# A minibinder against a winged-helix response regulator

The starting design is a helical minibinder of 90 residues. Its target comes from a Novosphingobium response regulator with a CheY-like receiver domain and a winged-helix DNA-binding domain, and may represent just one domain of that protein.

Target sequence: MTATCPHCSKDISEDAAIERGPWWLHPAGAFLHGDPQPISRQQARVLYAVARANGEPITHHDIPGCGEGTLAHHLRMIRKALGERYPVSTLRGRGFVWAPC

Starting binder sequence: SKRLHKFLILLVDKSVDVIEKQGGHLSIVDVIDKIVDLLAPHAAAQMLFMNITSDFTDDHFKKMDRLLDKGDWKGVKNELIRLIEEAANQ

Predicted starting complex, target first:
Amino acid sequence: MTATCPHCSKDISEDAAIERGPWWLHPAGAFLHGDPQPISRQQARVLYAVARANGEPITHHDIPGCGEGTLAHHLRMIRKALGERYPVSTLRGRGFVWAPC
Amino acid sequence: SKRLHKFLILLVDKSVDVIEKQGGHLSIVDVIDKIVDLLAPHAAAQMLFMNITSDFTDDHFKKMDRLLDKGDWKGVKNELIRLIEEAANQ
């Protein structure tokens, strides 16, 4: 199964893709206002999981193969890559939720 | 490139020393976060490090957290360097 850029692709499984406002999210990548975002495939997979929960908080238990520290690390790296565009909020004691600015 | 990986190793070596001297209790996630900030003057090395660490496993994080709990900063440095070297051979 090959994922390609959603901007120009017929090869990506479009059933997996979701839209959240100006965001287009897929396990293989993310776009904001049609612009590809500079995140790794693992980072895209994490971001997609948060977005797919659609306002429900998630934890590492909700992401296969992702441990407690691993999730925290991915989210910190996503924040560094996206800066002000970072669309995740921490609900203390609950987890992480899609909360775009 | 392997040349960029070698440069990154030198920067990480120094960065861990800087972070150790700052003191305080830190998780490995905190340490990596601080290393990324210290790498900011070297954009290519910074991006490479962020990409490499995105592939770290839970076992890697657990091992390094155990080392930090024991105050074994040399162990943490060596494990980070080993992981960078491993990525360079991919």

The design sits mainly against one target helix, running from Glu68 to Lys80. On binder helix 2, Asp30, Asp33 and Asp37 form salt bridges with the target's Arg76 and Lys80, while Val29, Ile32 and Val36 pack along the same face. From binder helix 3, Met50 rests on target Met77 and Thr53 hydrogen-bonds to target His73. From binder helix 4, Asp58 hydrogen-bonds to the target's Gly67 and Thr70, and Phe61 lies against Thr70 and His73.

All structures here are predictions, and the effect of each mutation is inferred from a computed assessment of the interface, not measured. Mutations are always in the binder. Each variant is built from and compared with the reference, the best design up to that point.

## Contacts along the target helix

Problem: Binder Asp58 hydrogen-bonds to target Thr70 and the Gly67 backbone, and binder Phe61 packs against target Thr70 and His73. What do D58Q and F61A do together?

Solution: Predicted affinity decreases, and the variant has no reliable pose. Glutamine is longer than aspartate and uncharged, while alanine lacks the aromatic ring. Either loss could matter, and the pair does not separate them.

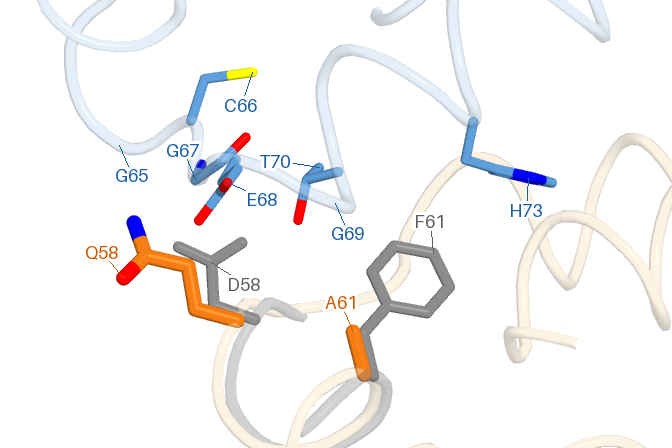
D58Q and F61A, laid onto the reference pose near Gly67, Thr70 and His73, with old side chains in gray, new ones in orange and target residues in blue. These views use one predicted model apiece and draw its polar contacts as dashes; only those that persist from model to model count as bonds in the text.

Problem: Binder Asp33 lies against target Arg76 and forms salt bridges with both Arg76 and Lys80. How does D33G fare?

Solution: The calculation disfavors it and finds no dependable placement. Glycine removes a carboxylate from between two positive charges, which probably accounts for the loss, and it may also loosen helix 2.

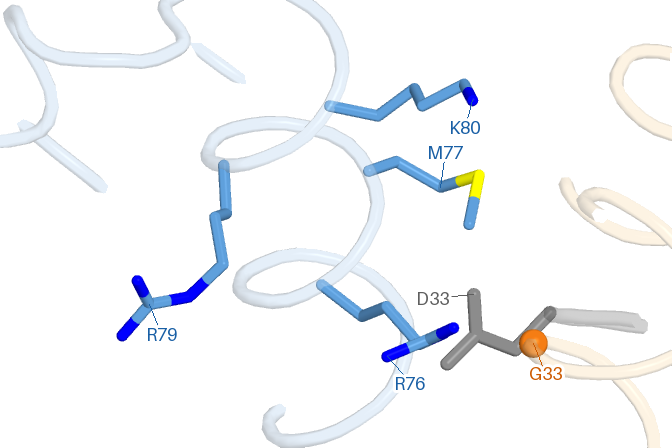
D33G beside target Arg76, Met77 and Lys80.

Problem: D33S puts a small polar side chain in place of the same salt-bridging aspartate. What follows?

Solution: This variant is expected to be a weaker binder, and its docking is uncertain. Serine can hydrogen-bond but carries no charge. Together with the glycine result, this suggests that the target's Arg76 and Lys80 need an acidic partner.

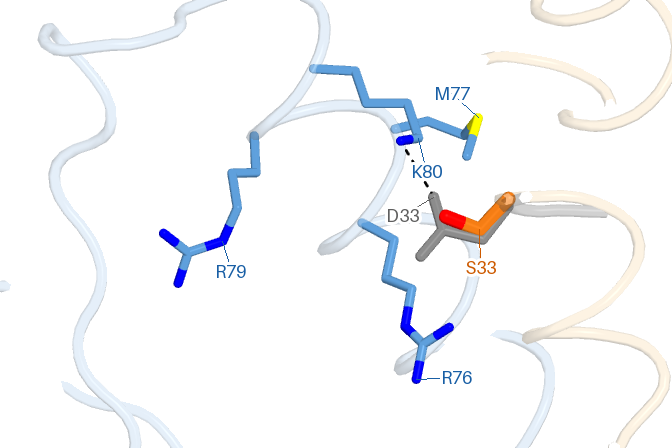
D33S with target Arg76, Arg79 and Lys80.

Problem: Binder Ser54, on helix 3, only grazes the target's Ser40, Gln42, Gln43, His73 and His74. What is the effect of S54R?

Solution: Predicted affinity falls, and no trustworthy pose emerges. Arginine may be too bulky for this polar patch, or its positive charge may be poorly matched to it.

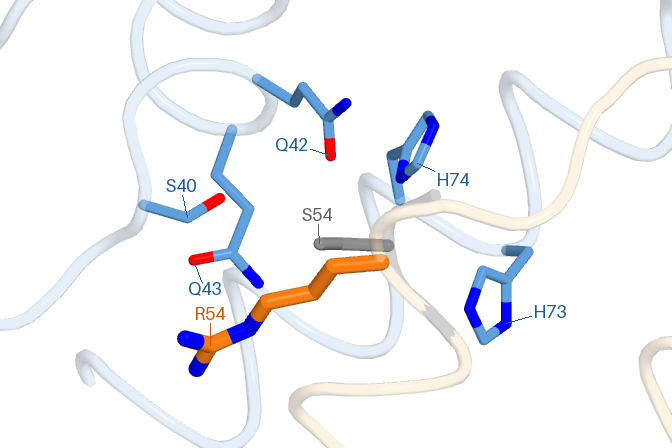
S54R among target Ser40, Gln42, Gln43, His73 and His74.

## Binder helix 1

Problem: Binder Phe7 has no steady contact with the target. Does F7E make a difference?

Solution: Predicted affinity increases, so F7E is carried forward in the new reference. Glu7 makes no lasting contact either, and the interface therefore does not explain the gain. An indirect effect on the binder's fold or overall charge is possible.

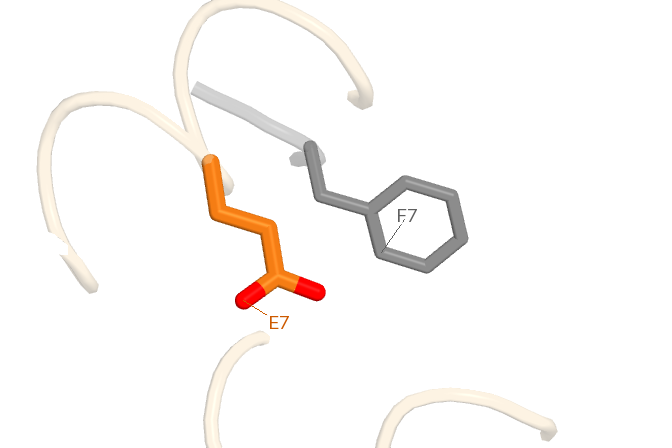
F7E, with no target residue close enough to be drawn.

Problem: The neighboring binder residue, Lys6, also has no persistent target contact. What does the charge reversal K6D do?

Solution: It is predicted to be harmless but brings no gain, so the reference keeps Lys6. Asp6 likewise stays clear of the target. Simply making helix 1 more negative does not seem to be enough to help.

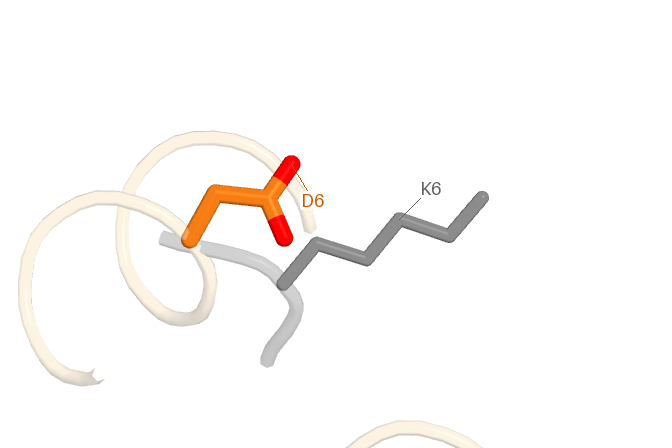
K6D, with no target residue near enough to appear.

## Packing and hydrogen bonds around Gly67 to Arg76

Problem: In the current reference, binder Asp58 rests on target Gly67 and hydrogen-bonds to its backbone and to Thr70. How does D58Y compare?

Solution: Predicted affinity falls sharply, leaving no credible pose. A short carboxylate is well suited to accepting hydrogen bonds near the start of a helix. Tyrosine's large, neutral ring probably cannot reproduce that arrangement.

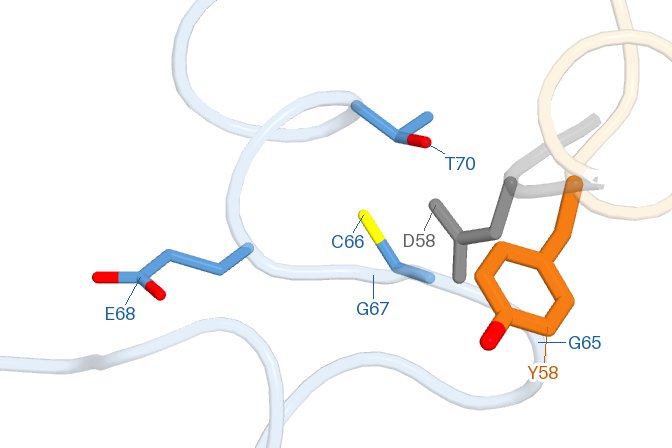
D58Y near target Gly67, Glu68 and Thr70.

Problem: Binder Phe56, in a loop, just brushes target Thr70, while binder Asp58 bonds to Thr70 and Gly67. What happens with F56L and D58N?

Solution: The pair is strongly disfavored by the calculation, and the binder cannot be placed with confidence. Asparagine keeps aspartate's size, so the missing charge is a plausible cause. Leucine could also alter how the loop supports helix 4, so neither mutation can be singled out.

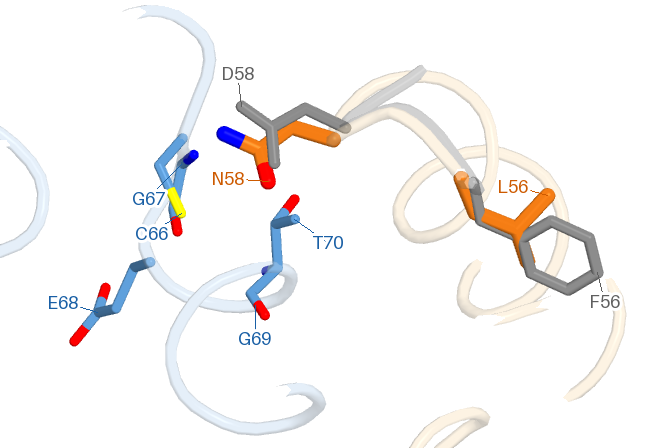
D58N and F56L, laid onto the reference pose beside target Gly67, Gly69 and Thr70.

Problem: Binder Val29 packs against target His73 and Arg76, and binder Asp58 holds the Gly67 and Thr70 site. What is expected of V29D with D58T?

Solution: The variant is expected to be a much weaker binder, with no settled pose. One mutation puts a charge into a nonpolar contact, and the other removes a charge from a hydrogen-bonding site. Both may contribute.

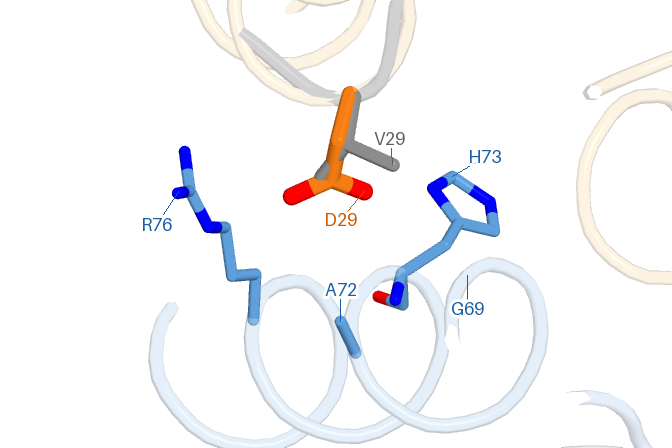
V29D, laid onto the reference pose next to target Ala72, His73 and Arg76.

Problem: The ring of binder Phe61, in helix 4, covers target Thr70 and His73. What does F61P do?

Solution: It is predicted to be very harmful, and the docking becomes unreliable. Proline offers far less packing surface and lacks the backbone NH that a helix uses. The mutation probably costs the ring contact and may also distort the helix carrying binder Asp58.

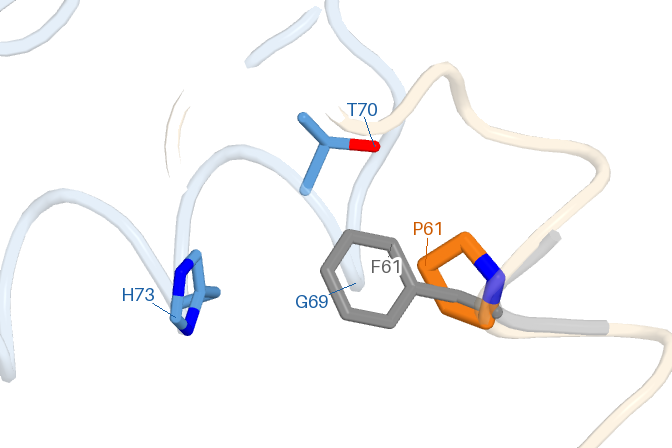
F61P, laid onto the reference pose by target Gly69, Thr70 and His73.

Problem: V29N replaces the binder valine lying on target His73 and Arg76 with a neutral amide. How does the calculation respond?

Solution: Predicted affinity decreases steeply, and no convincing complex forms. Valine presents a compact nonpolar surface to the histidine ring and the arginine's carbon chain. A polar amide is probably a poor substitute.

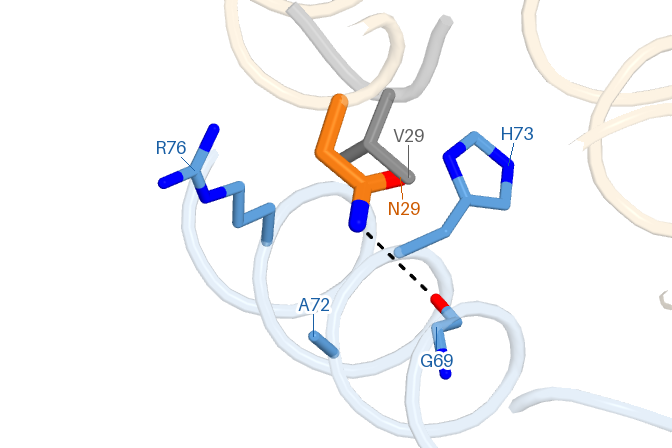
V29N facing target Ala72, His73 and Arg76.

Problem: Binder Ile32 packs on target His73, and binder Asn51 has only a glancing contact with target Ser40. What comes of I32V and N51S?

Solution: The calculation strongly disfavors the combination and leaves its position in doubt. Both side chains become smaller. Valine might fall short of His73 or pack differently within the binder, but the effect cannot be separated from that of N51S.

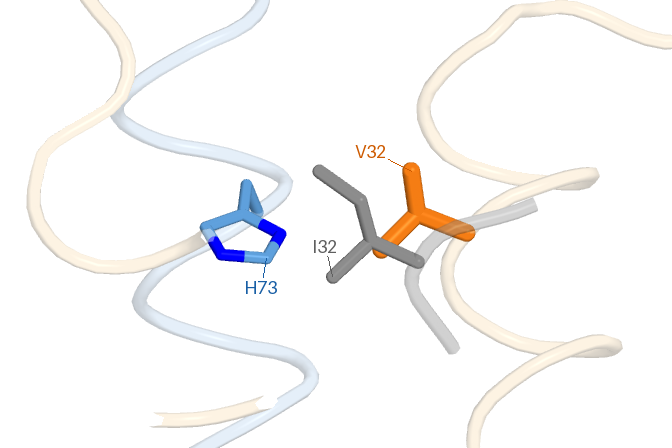
I32V next to target His73.

Problem: V29A keeps the binder's contact position for target His73 and Arg76 nonpolar but removes two carbons. What is the result?

Solution: Predicted affinity drops a long way, without a dependable pose. Nonpolar character alone appears insufficient, and the side chain probably needs valine's bulk to reach its partners.

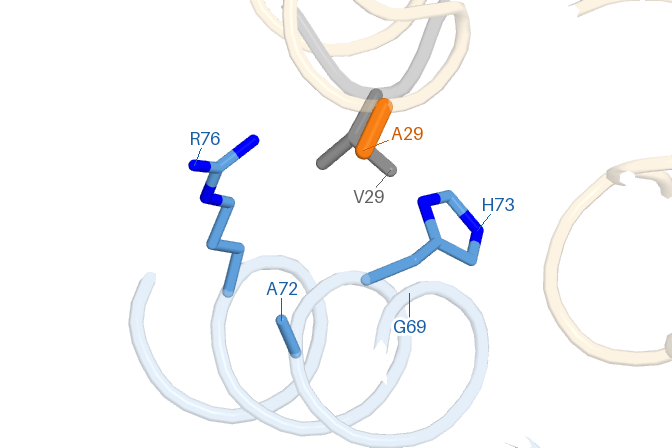
V29A opposite target Gly69, Ala72, His73 and Arg76.

Problem: Binder Val29 and Phe61 both touch target His73, with Val29 also meeting Arg76 and Phe61 meeting Thr70. How do V29T and F61W fare together?

Solution: A far weaker binder is predicted, and its placement is unresolved. Threonine keeps valine's shape but introduces a hydroxyl, while tryptophan enlarges the ring. Added polarity, crowding or both could be responsible.

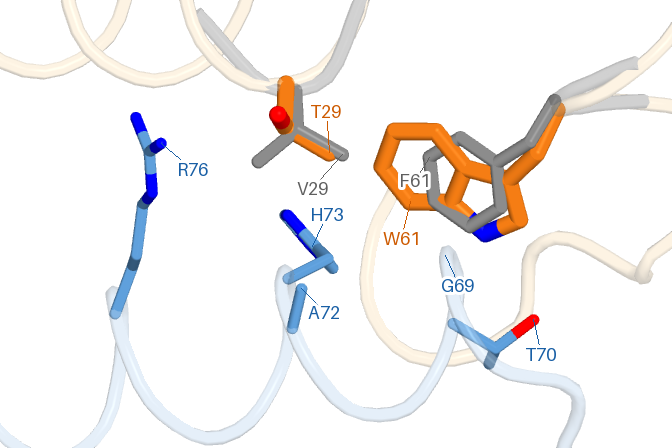
F61W and V29T, laid onto the reference pose around target Thr70, His73 and Arg76.

## The Ser40 to Gln43 patch and the neighboring helix face

Problem: Binder Asp55, on helix 3, makes only slight contact with target Gln42. What does D55R do?

Solution: The mutation is predicted to be highly harmful, and no secure pose remains. So faint a contact does not explain so large a loss. As with S54R, a long, positive side chain may be unsuited to this edge of the interface.

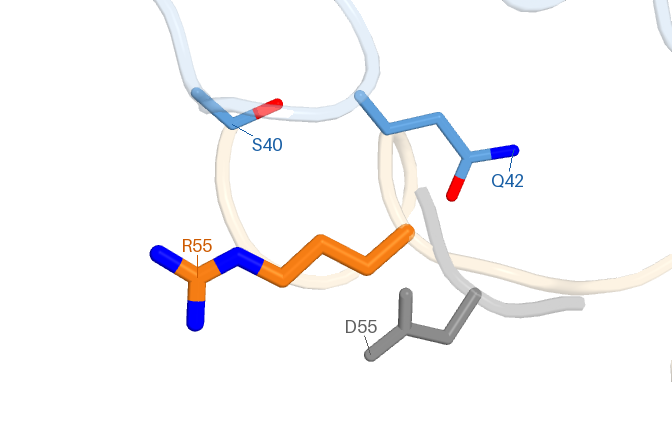
D55R near target Ser40 and Gln42.

Problem: Binder Ile32 lies against target His73. What is the effect of I32R?

Solution: Predicted affinity falls markedly, and the binder has no well-defined position. Arginine brings length and charge to a nonpolar spot, close to a target face that is already positive. Crowding or repulsion is a likely cause.

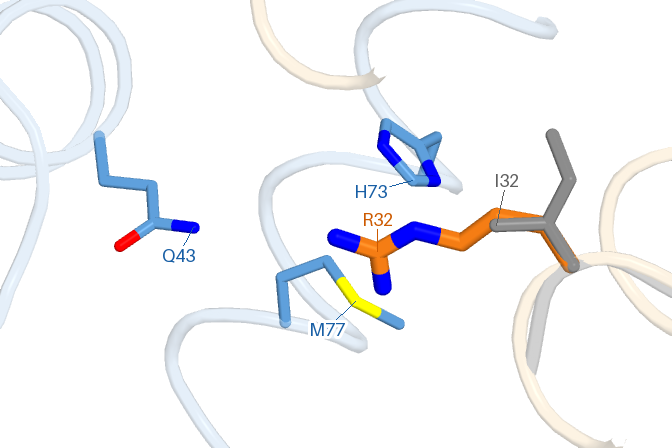
I32R, laid onto the reference pose among target Gln43, His73 and Met77.

Problem: Binder Ser54 lightly touches the target's Ser40, Gln42, His73 and His74, while binder Asp65, on helix 4, has no steady contact. What follows from S54D with D65N?

Solution: Predicted affinity rises substantially, and both mutations join the reference. Asp54 hydrogen-bonds to target Ser40 and packs against Gln42, whereas Asn65 still makes no regular contact. Binder Asp58 gains hydrogen bonds to the backbone of target Glu68 and Gly69. Binder Ile32 and Met50 lose their packing on target His73 and Met77, respectively.

The new bonds from Asp54 make it the likelier source of the gain, perhaps through a small shift of the whole binder. Neither mutation is tested alone, however, so a role for D65N remains open.

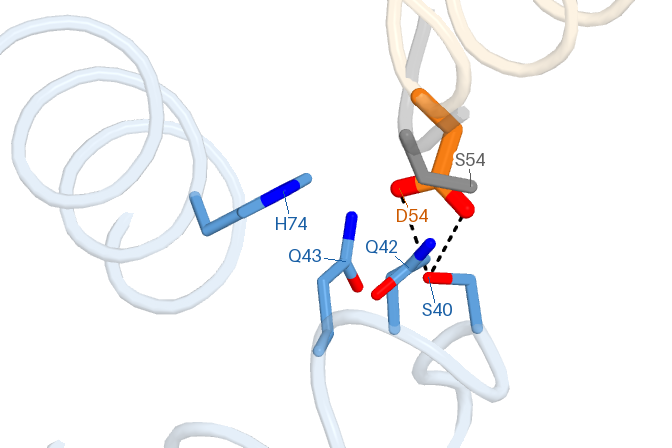
S54D with target Ser40, Gln42, Gln43 and His74.

Problem: Binder Asp54 now bonds to target Ser40 and rests on Gln42. What happens when D54E lengthens it by one carbon?

Solution: Predicted affinity is essentially unchanged, and the reference keeps Asp54. Glu54 hydrogen-bonds to target Ser40 and Gln43 but no longer packs on Gln42. Binder Asp33 also loses its packing on target Lys80, and binder Thr53 its backbone hydrogen bond to target His73. These changes may roughly cancel, and the patch appears to accept either acid.

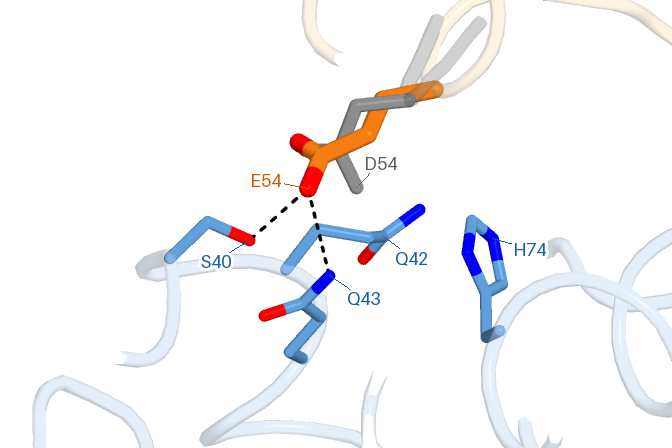
D54E reaching among target Ser40, Gln42, Gln43 and His74.

Problem: Binder Val29 now packs on target Ala72, His73 and Arg76, and binder Asp33 both packs and forms salt bridges with Arg76 and Lys80. How do V29A and D33H compare with this reference?

Solution: The pair is heavily disfavored by the calculation. Ala29 only skims target Arg76, and His33 packs on Arg76 but makes neither salt bridge. Binder Asp58 also loses its bond to the target Glu68 backbone. The lost packing and charge pairing agree with the earlier single mutations at these positions, though their shares here are unknown.

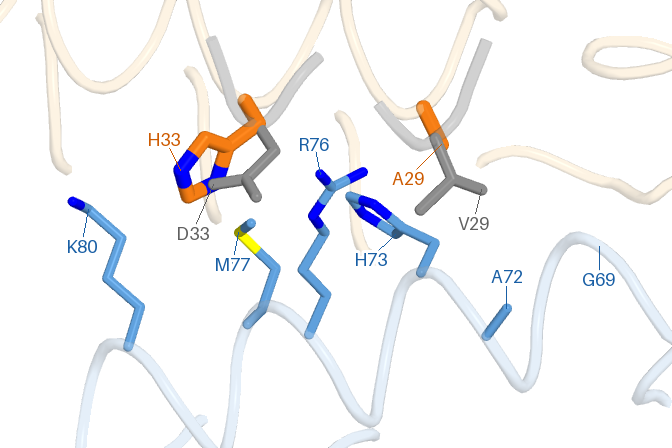
D33H and V29A along target Ala72, His73, Arg76 and Lys80.

## The complex as a whole

The best design carries F7E, S54D and D65N. It is expected to be a much stronger binder than the starting design, and its interface is predicted with confidence.

Final binder sequence: SKRLHKELILLVDKSVDVIEKQGGHLSIVDVIDKIVDLLAPHAAAQMLFMNITDDFTDDHFKKMNRLLDKGDWKGVKNELIRLIEEAANQ

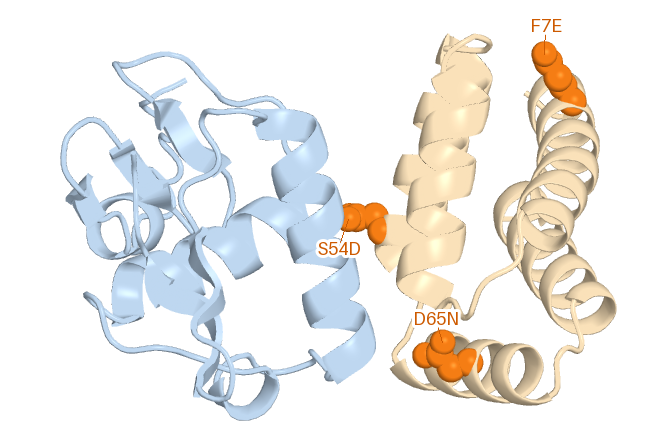
The whole final complex, with the target in pale blue, the binder in pale orange and the side chains that differ from the start as orange spheres.

## What the target wants from a binder

The predictions favor acidic side chains opposite the target's Arg76 and Lys80. Binder Asp33 bridges both, and its tested replacements are all disfavored. Binder Asp30 and Asp37 add salt bridges and Val36 packs on Lys80, although these three are never mutated.

Around target His73, the calculations prefer closely fitted nonpolar groups: valine at binder position 29 and phenylalanine at 61, alongside hydrogen bonds from binder Thr53. Isoleucine is also the best-supported choice at 32, even though its direct packing is absent from the final model.

The polar sites appear to suit carboxylates. Binder Asp58 meets the target backbone at Glu68 and Gly69, and every variant replacing it fares worse, although only tyrosine is tried alone. At binder position 54, aspartate and glutamate serve about equally well beside target Ser40. Glu7 is favored for reasons the contacts do not reveal, and Asn65 has no demonstrated benefit of its own.

The predictions argue against removing the acid at binder position 33 or 58, making position 29 smaller or more polar, putting proline at 61, and placing arginine at 32, 54 or 55.